# Editing a nanobody against a Bacteroidota response regulatory domain-containing protein

The target was a response regulatory domain-containing protein from Bacteroidota.

Target sequence: MNVSNQYPTNVLIAEDDDEDYLIFSLAIEELSFKVILSRAENGDILFKLLDEKNPDIVFLDLLMPCKDGRQCLREIRSNRKYDSIPIIVYTSLSDLQNIEFCYREGSNLYAIKPHTLLELKTILEKIFSIDWKKVLYFPPRSMFVLNPQ

Starting nanobody, numbered sequentially along the chain: EVQLVESGGGLVQPGGSLRLSCAASGFTLSEYFMSWVRQAPGKGLEWVATIRGTVGRTYYVDSVKGRFTISRDNAKKSLYLQMNSLRAEDTAVYYCARVEGFDPLSGQIFGIDHRGQGTLVTVSS

The two are predicted to dock like this:
């Protein structure tokens, strides 16, 4: 019998920092299910890969050169062809202005880059506990920013 | 003080159209998830449509896609629901609501922090 639920999860991360990407990729490999991970190093590559890979979920760093992540979020969310793709902001920025911008402009969750691989694994387990194929969760503000604890 | 006041309901024949309005005060519309929800007689609340964000991205329950259009005018502090091709099953009290969260795929609302008193729409021959 063909087990269709073993299909890999297509994850796209927009991340220009090689060390942050490496840490993210290590945490992804520790998940209990199969992931196909693609990386966009800037906004132009991000939009190319959105069309080519049709990802199940996008992780978006706000700190990227040309075109920054805030612009990318707004552009994704203004285009109906990406309506069903959950967007997780994954960034070192922790100020209220960036959090409020992303909440308003349609990020589904906001994850502040943690300091340890264990914390990152915890954050990813929380994100993937949501069945993003069945929901497109826009949470209450109190649930928007993920806590590694 | 946050206030939401709906208007524009009435009796309409199947296939007809109505435009609902919601006058909002005490807050900036584009900073919140603004929704229309409805309650048919003897039923619970059903999510109908949401508009969110600076650009005004819209979402609809499947049963109204292509027939209803949510819109807003931030300068007039008004939210609208244009309802076309009305059907008997659209009969309900319609509420303008400020919601805390939503999921357009499942049609769920995660908290209504303010809503108006509602406006009745009756679709009947």
């Amino acid at each position: 019998m063909n087990v269709s639920n073993q299909y890999p999860t297509n994850v796209l991360i927009a991340e220009d920092d090689d060390e942050d990407y490496l840490i993210f990729s290590l945490a992804i490999e520790e998940l209990s299910f199969k992931v196909i991970l693609s990386r966009a190093e800037n906004g132009d590559i991000l939009f190319k890969l959105l069309d080519e890979k049709n990802p199940d979920i996008v992780f978006l760093d706000l700190l990227m050169p040309c075109k920054d992540g805030r612009q990318c979020l707004r552009e994704i969310r203004s285009n109906r062809k990406y309506d069903s793709i959950p967007i997780i902001v994954y960034t070192s920025l922790s100020d209220l202005q960036n959090i409020e911008f992303c909440y308003r402009e349609g990020s589904n969750l906001y994850a502040i880059k943690p300091h340890t691989l264990l914390e990152l694994k915890t954050i990813l387990e929380k994100i993937f506990s949501i069945d993003w194929k069945k929901v497109l969760y826009f949470p209450p503000r109190s649930m928007f920013v993920l806590n590694p604890q | 003080e946050v206030q939401l006041v709906e208007s524009g309901g009435g009796l309409v024949q199947p296939g007809g159209s109505l435009r609902l309005s919601c006058a909002a005060s005490g807050f900036t519309l584009s900073e919140y998830f603004m929704s229309w929800v409805r309650q048919a007689p003897g039923k619970g609340l059903e999510w109908v449509a949401t508009i969110r964000g600076t650009v005004g991205r819209t979402y609809y329950v499947d049963s109204v896609k292509g027939r209803f259009t949510i819109s807003r005018d931030n300068a007039k502090k008004s939210l609208y629901l244009q309802m076309n091709s009305l059907r008997a099953e659209d009969t309900a009290v319609y509420y303008c609501a400020r919601v805390e969260g939503f999921d357009p795929l499942s049609g769920q609302i995660f908290g209504i922090d303010h809503r108006g008193q509602g406006t009745l729409v009756t679709v009947s021959s």

All complexes described here were modelled, so the structures and binding outcomes are predictions rather than measurements.

## Step 1: V99I, L105Y and F110Y

With V99I, L105Y and F110Y in CDR3, computed binding went up. The binder's Ile99, like the valine, made no steady target contact. Its Tyr105 still lay against target Lys134, Val135 and Leu136, and its Tyr110 against target Tyr137 and Pro140. Larger side chains may have covered this loop better, though no single edit could be credited. This became the working design.

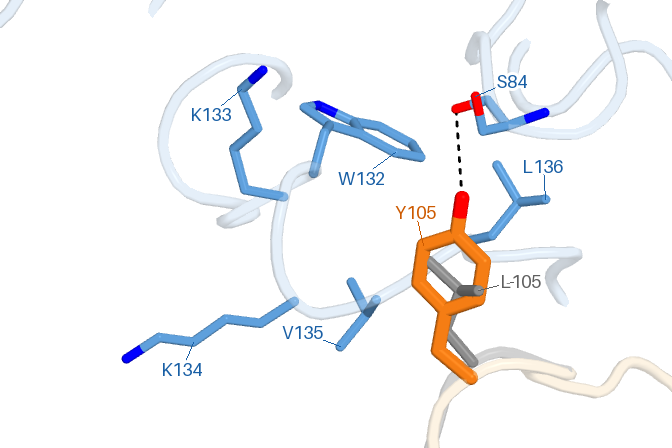
L105Y beside target Lys134, Val135 and Leu136, with the old side chain gray, the new one orange and target residues blue. Each close-up shows one of several predicted models, with close polar atoms joined by dashes; the description keeps to bonds found in a majority of the models.

## Step 2: R57N

R57N in CDR2 left computed binding about level. Arginine had formed a salt bridge with target Asp83 while sitting near the like-charged target Arg80. Asparagine instead hydrogen-bonded to the target's Asp83 and Arg77 backbone. Losing an attraction and a repulsion together may have evened out, and the edit was not kept.

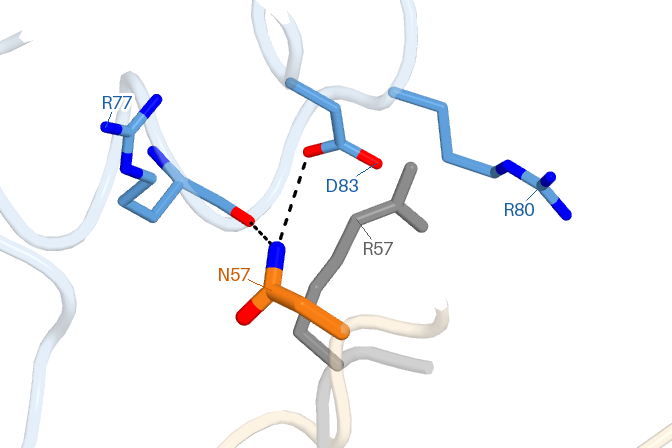
R57N with target Arg77, Arg80 and Asp83.

## Step 3: Y110W

Y110W in CDR3 sent computed binding down. Tryptophan met the same target residues, Tyr137 and Pro140, but binder Tyr32 and Glu100 lost contacts with target Arg141, and binder Phe33 left target Phe138. The bulkier ring probably disturbed the surrounding fit. Tyrosine stayed.

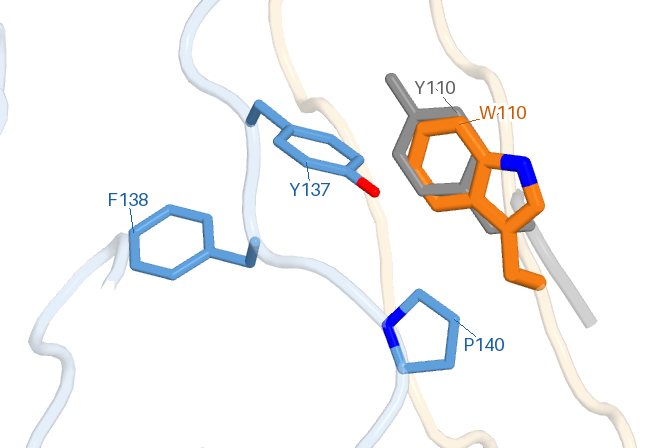
Y110W beside target Tyr137, Phe138 and Pro140.

## Step 4: R52I

After R52I in CDR2, computed binding went up. Arginine had hydrogen-bonded to the backbone of target Glu105, but held its positive charge near target Arg77. Isoleucine rested against target Phe138 instead, while binder Thr54 and Tyr59 gained hydrogen bonds to the target's Arg74 and Asp83 backbone, respectively. Trading charge repulsion for hydrophobic contact was the likely benefit. The edit joined the working design.

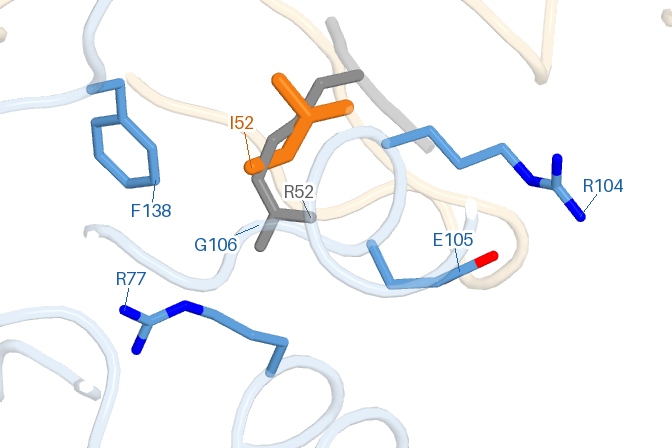
R52I among target Arg77, Glu105, Gly106 and Phe138.

## Step 5: R57E and F102I

Pairing R57E in CDR2 with F102I in CDR3 drove computed binding far down. Binder Glu57 formed a salt bridge with target Arg77 but faced a like charge in target Asp83, the arginine's former partner. Binder Ile102 kept the phenylalanine's backbone hydrogen bond and packing with target Phe138. Either acid repulsion or the missing aromatic ring could have been responsible, and both edits were dropped.

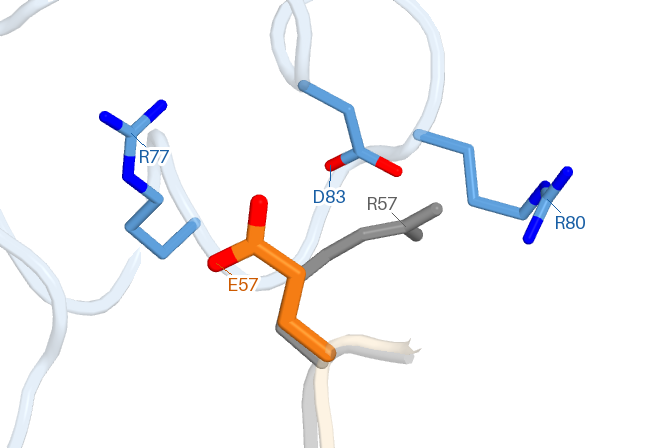
R57E with target Arg77, Arg80 and Asp83.

## Step 6: D103N

Computed binding hardly moved with D103N in CDR3. Aspartate had touched target Val135 and hydrogen-bonded to the backbone of target Leu136. Asparagine bonded to the backbone of target Trp132 and leaned on target Tyr137. One small polar group apparently replaced another by finding new partners on the same loop. The working design retained aspartate.

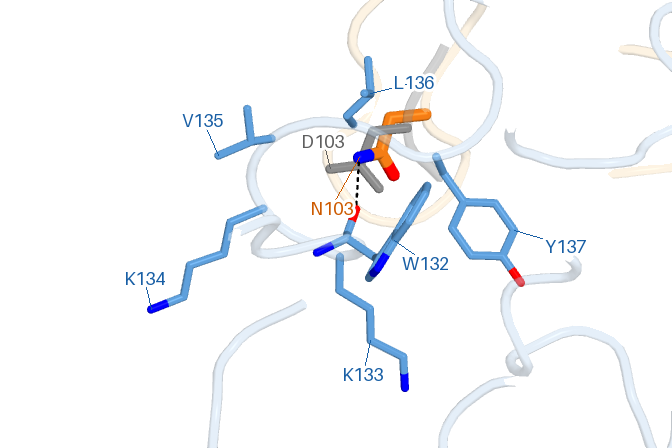
D103N along target residues Trp132 to Tyr137.

## Step 7: V55G and Y110F

V55G in CDR2 and Y110F in CDR3 together made little difference to computed binding. Glycine gave up the valine's contact with target Ser78, while phenylalanine sat against target Tyr137 and Pro140 as tyrosine had. Unless the effects cancelled, neither the valine side chain nor the tyrosine hydroxyl mattered much. Neither edit was adopted.

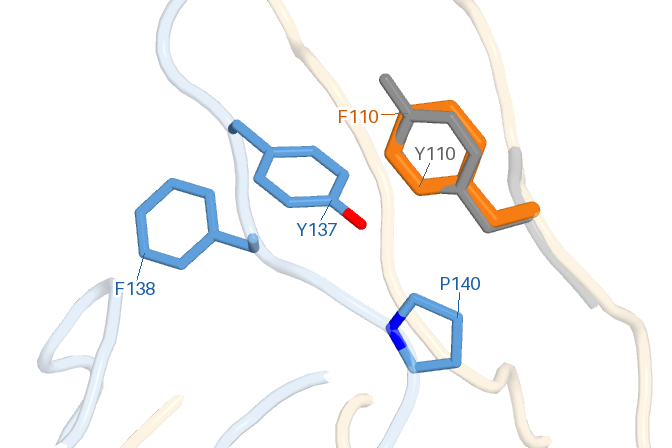
Y110F beside target Tyr137, Phe138 and Pro140.

## Step 8: S30K

With S30K in CDR1, computed binding held about steady. Serine had only grazed target Arg104, and lysine found no lasting partner, suggesting that this position lay at the edge of the interface. Serine remained.

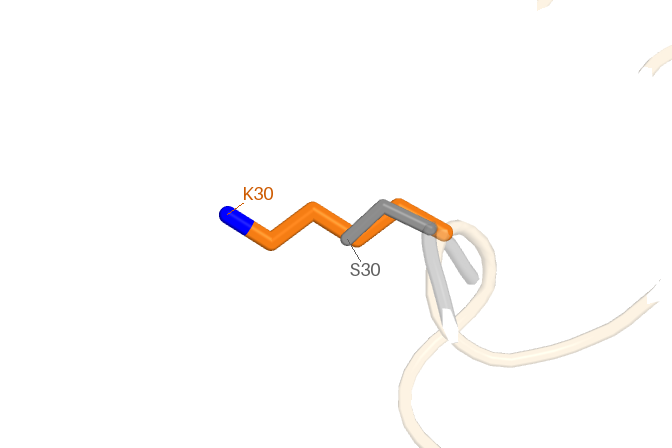
S30K, with no target residue near enough to draw.

## Step 9: E100Y and D103V

The CDR3 edits E100Y and D103V brought computed binding down sharply. Binder Tyr100 preserved the glutamate's contact with target Pro140 and its backbone's hydrogen bond to target Tyr103. Binder Val103 lost the aspartate's bond to the target Leu136 backbone, and binder Tyr105 came away from target Lys134 through Leu136. Removing a polar anchor may have loosened CDR3, although E100Y could also have contributed. Both were discarded.

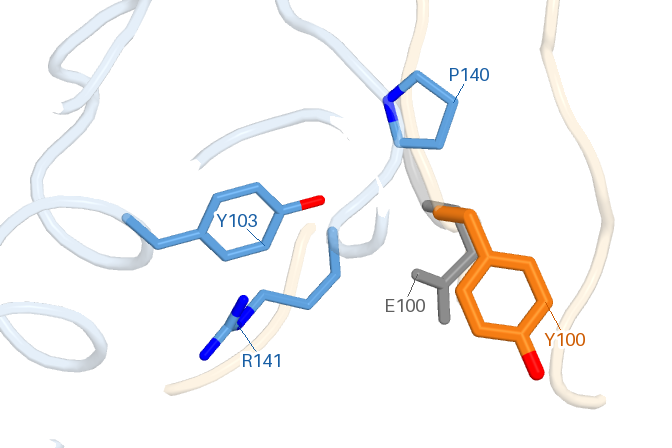
E100Y near target Tyr103, Pro140 and Arg141.

## Step 10: R57S and Y105F

Combining R57S in CDR2 with Y105F in CDR3 moved computed binding up. Serine hydrogen-bonded to the backbone of target Arg77, shedding both the arginine's salt bridge to target Asp83 and its closeness to the positive target Arg80. Phenylalanine kept the tyrosine's contacts with target Lys134 through Leu136 and added target Ser84. Reduced repulsion, a better-seated ring or both may have helped. The pair entered the working design.

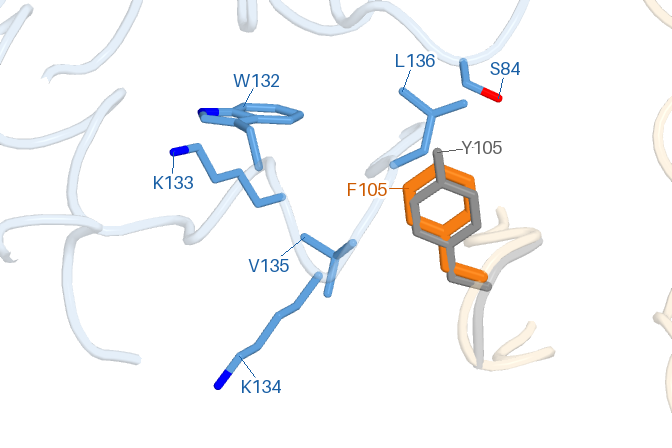
Y105F beside target Ser84, Lys134, Val135 and Leu136.

## Step 11: E31D, Y59N and E100S

With E31D, Y59N and E100S, one in each CDR, computed binding went far down. Binder Asp31 added a salt bridge to target Arg104. However, binder Asn59 lost the tyrosine's hold on target Asp83 and Phe138, and binder Ser100 only brushed the glutamate's partners, target Tyr103 and Pro140. The shorter side chains probably gave up more than the bridge supplied, and the set was rejected.

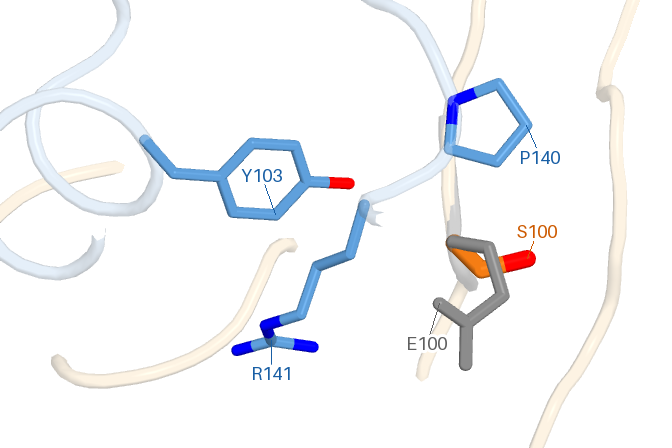
E100S near target Tyr103, Pro140 and Arg141.

## Step 12: Y32L, G101T and P104Y

Y32L in CDR1, with G101T and P104Y in CDR3, took computed binding steeply down. Binder Pro104 had nestled against target Leu136 and Phe138, whereas binder Tyr32 and Gly101 had scarcely reached the target. The variant could not be placed reliably, so its contacts offered no explanation. Replacing glycine and proline might have reshaped CDR3. Nothing was carried forward.

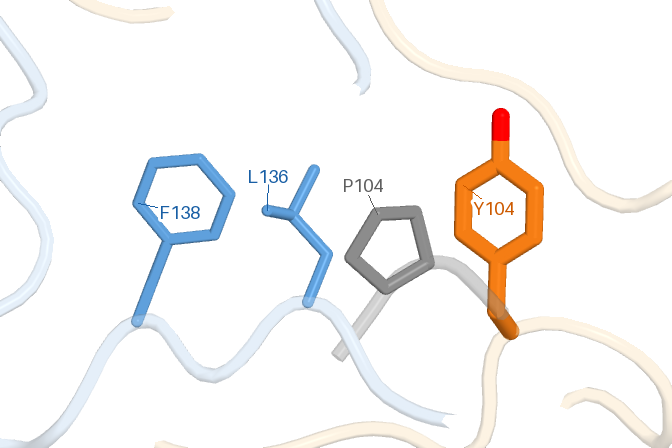
P104Y near target Leu136 and Phe138, with the variant overlaid on the earlier design's pose.

## Step 13: E31D, Y32E and D103N

Computed binding was essentially unchanged by E31D and Y32E in CDR1 plus D103N in CDR3. Binder Asp31 and Glu32 made new salt bridges with target Arg104 and Arg141, respectively. At binder position 103, the hydrogen bond again switched from target Leu136 to Trp132. The bridges may have barely repaid the cost of stripping water from their charges. The working design stood.

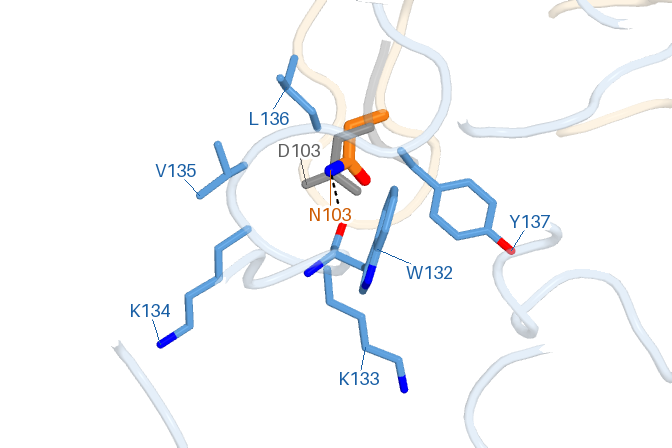
D103N beside target Trp132, Val135, Leu136 and Tyr137.

## Step 14: F102V, P104T and Y110G

After F102V, P104T and Y110G in CDR3, computed binding went down a long way. Valine kept the backbone hydrogen bond to target Phe138 and threonine added bonds to target Leu136, but neither packed against that phenylalanine as its predecessor had. Glycine lost the tyrosine's contacts with target Tyr137 and Pro140. The new hydrogen bonds seemingly could not replace the nonpolar contact, and the edits were set aside.

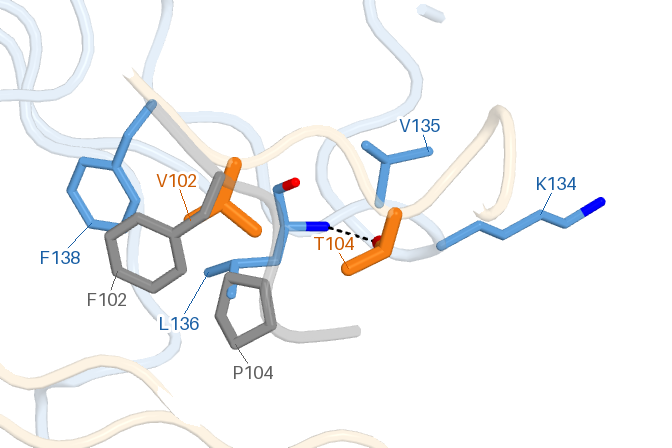
F102V and P104T with target Lys134, Val135, Leu136 and Phe138.

## Step 15: D103G and F105G

D103G and F105G in CDR3 pushed computed binding down. The aspartate's hydrogen bond to target Leu136 vanished, as did the ring's packing against target Ser84 and Lys134 through Leu136. The glycines only skimmed the target and may also have made CDR3 floppier. Neither was retained.

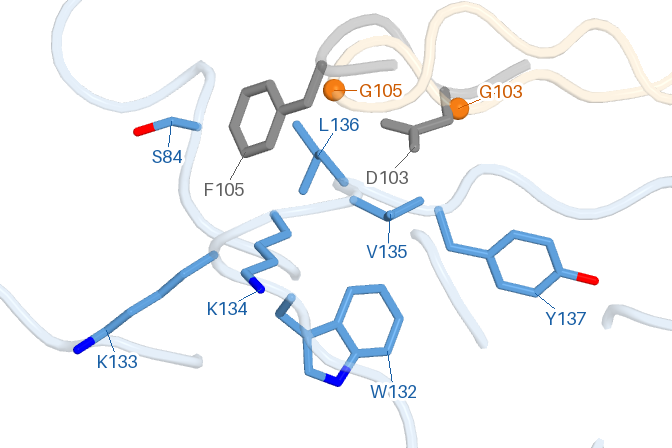
D103G and F105G near target Ser84 and Trp132 to Tyr137.

## Step 16: G101D, F102L and P104L

With G101D, F102L and P104L in CDR3, computed binding went down heavily. Binder Asp101 gained a hydrogen bond to target Tyr137, and binder Leu104 kept the proline's packing partners. Binder Leu102 held its backbone bond to target Phe138, but both it and binder Tyr59 stopped packing there. The missing ring or an altered loop shape could have outweighed the gains. These edits were left out.

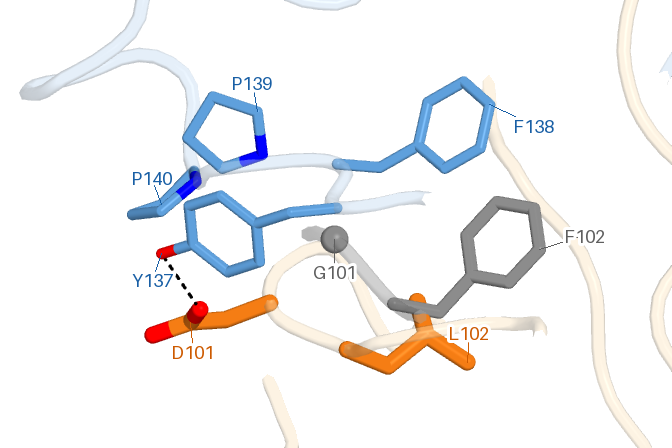
G101D and F102L along target residues Tyr137 to Pro140.

## The final design and what the predictions favored

The best design came from step 10 and carried R52I, R57S, V99I, L105F and F110Y relative to the start. Its computed binding was far higher than the starting nanobody's, and its interface was confidently predicted.

Final sequence: EVQLVESGGGLVQPGGSLRLSCAASGFTLSEYFMSWVRQAPGKGLEWVATIIGTVGSTYYVDSVKGRFTISRDNAKKSLYLQMNSLRAEDTAVYYCARIEGFDPFSGQIYGIDHRGQGTLVTVSS

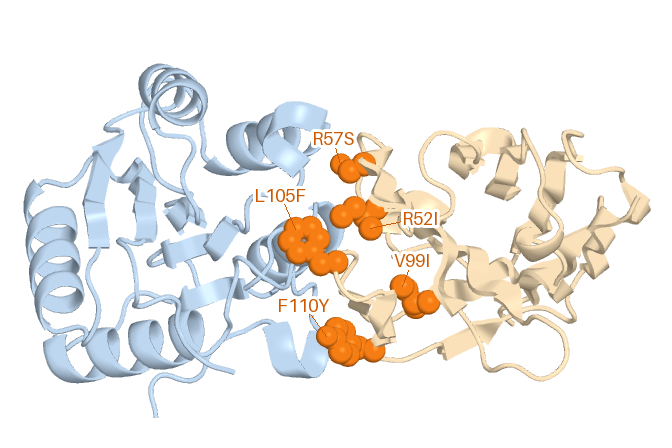
The whole final complex, with the target pale blue, the binder pale orange and side chains that differ from the start as orange spheres.

The predictions favored a CDR3 fitted closely to the target loop from Lys134 to Pro140. On the binder, that meant Phe102 and Pro104 against target Phe138, a ring at 105, and tyrosine or phenylalanine at 110, where tryptophan seemed too large. Binder position 103 suited a small hydrogen-bonding side chain, either aspartate or asparagine.

In CDR2, they favored hydrophobic Ile52 over an arginine beside the target's Arg77. A small neutral polar residue fitted binder position 57, although asparagine alone brought no gain and serine was only tried alongside another edit. Binder Tyr59 and Glu100 supplied further packing and hydrogen bonds and appeared worth preserving.

Every variant that replaced binder Phe102, Pro104, Gly101 or Glu100 had much lower computed binding, though each carried several edits. The predictions therefore argued against disturbing that stretch, cutting CDR3 contact residues back to glycine, or sacrificing nonpolar packing for extra salt bridges and hydrogen bonds.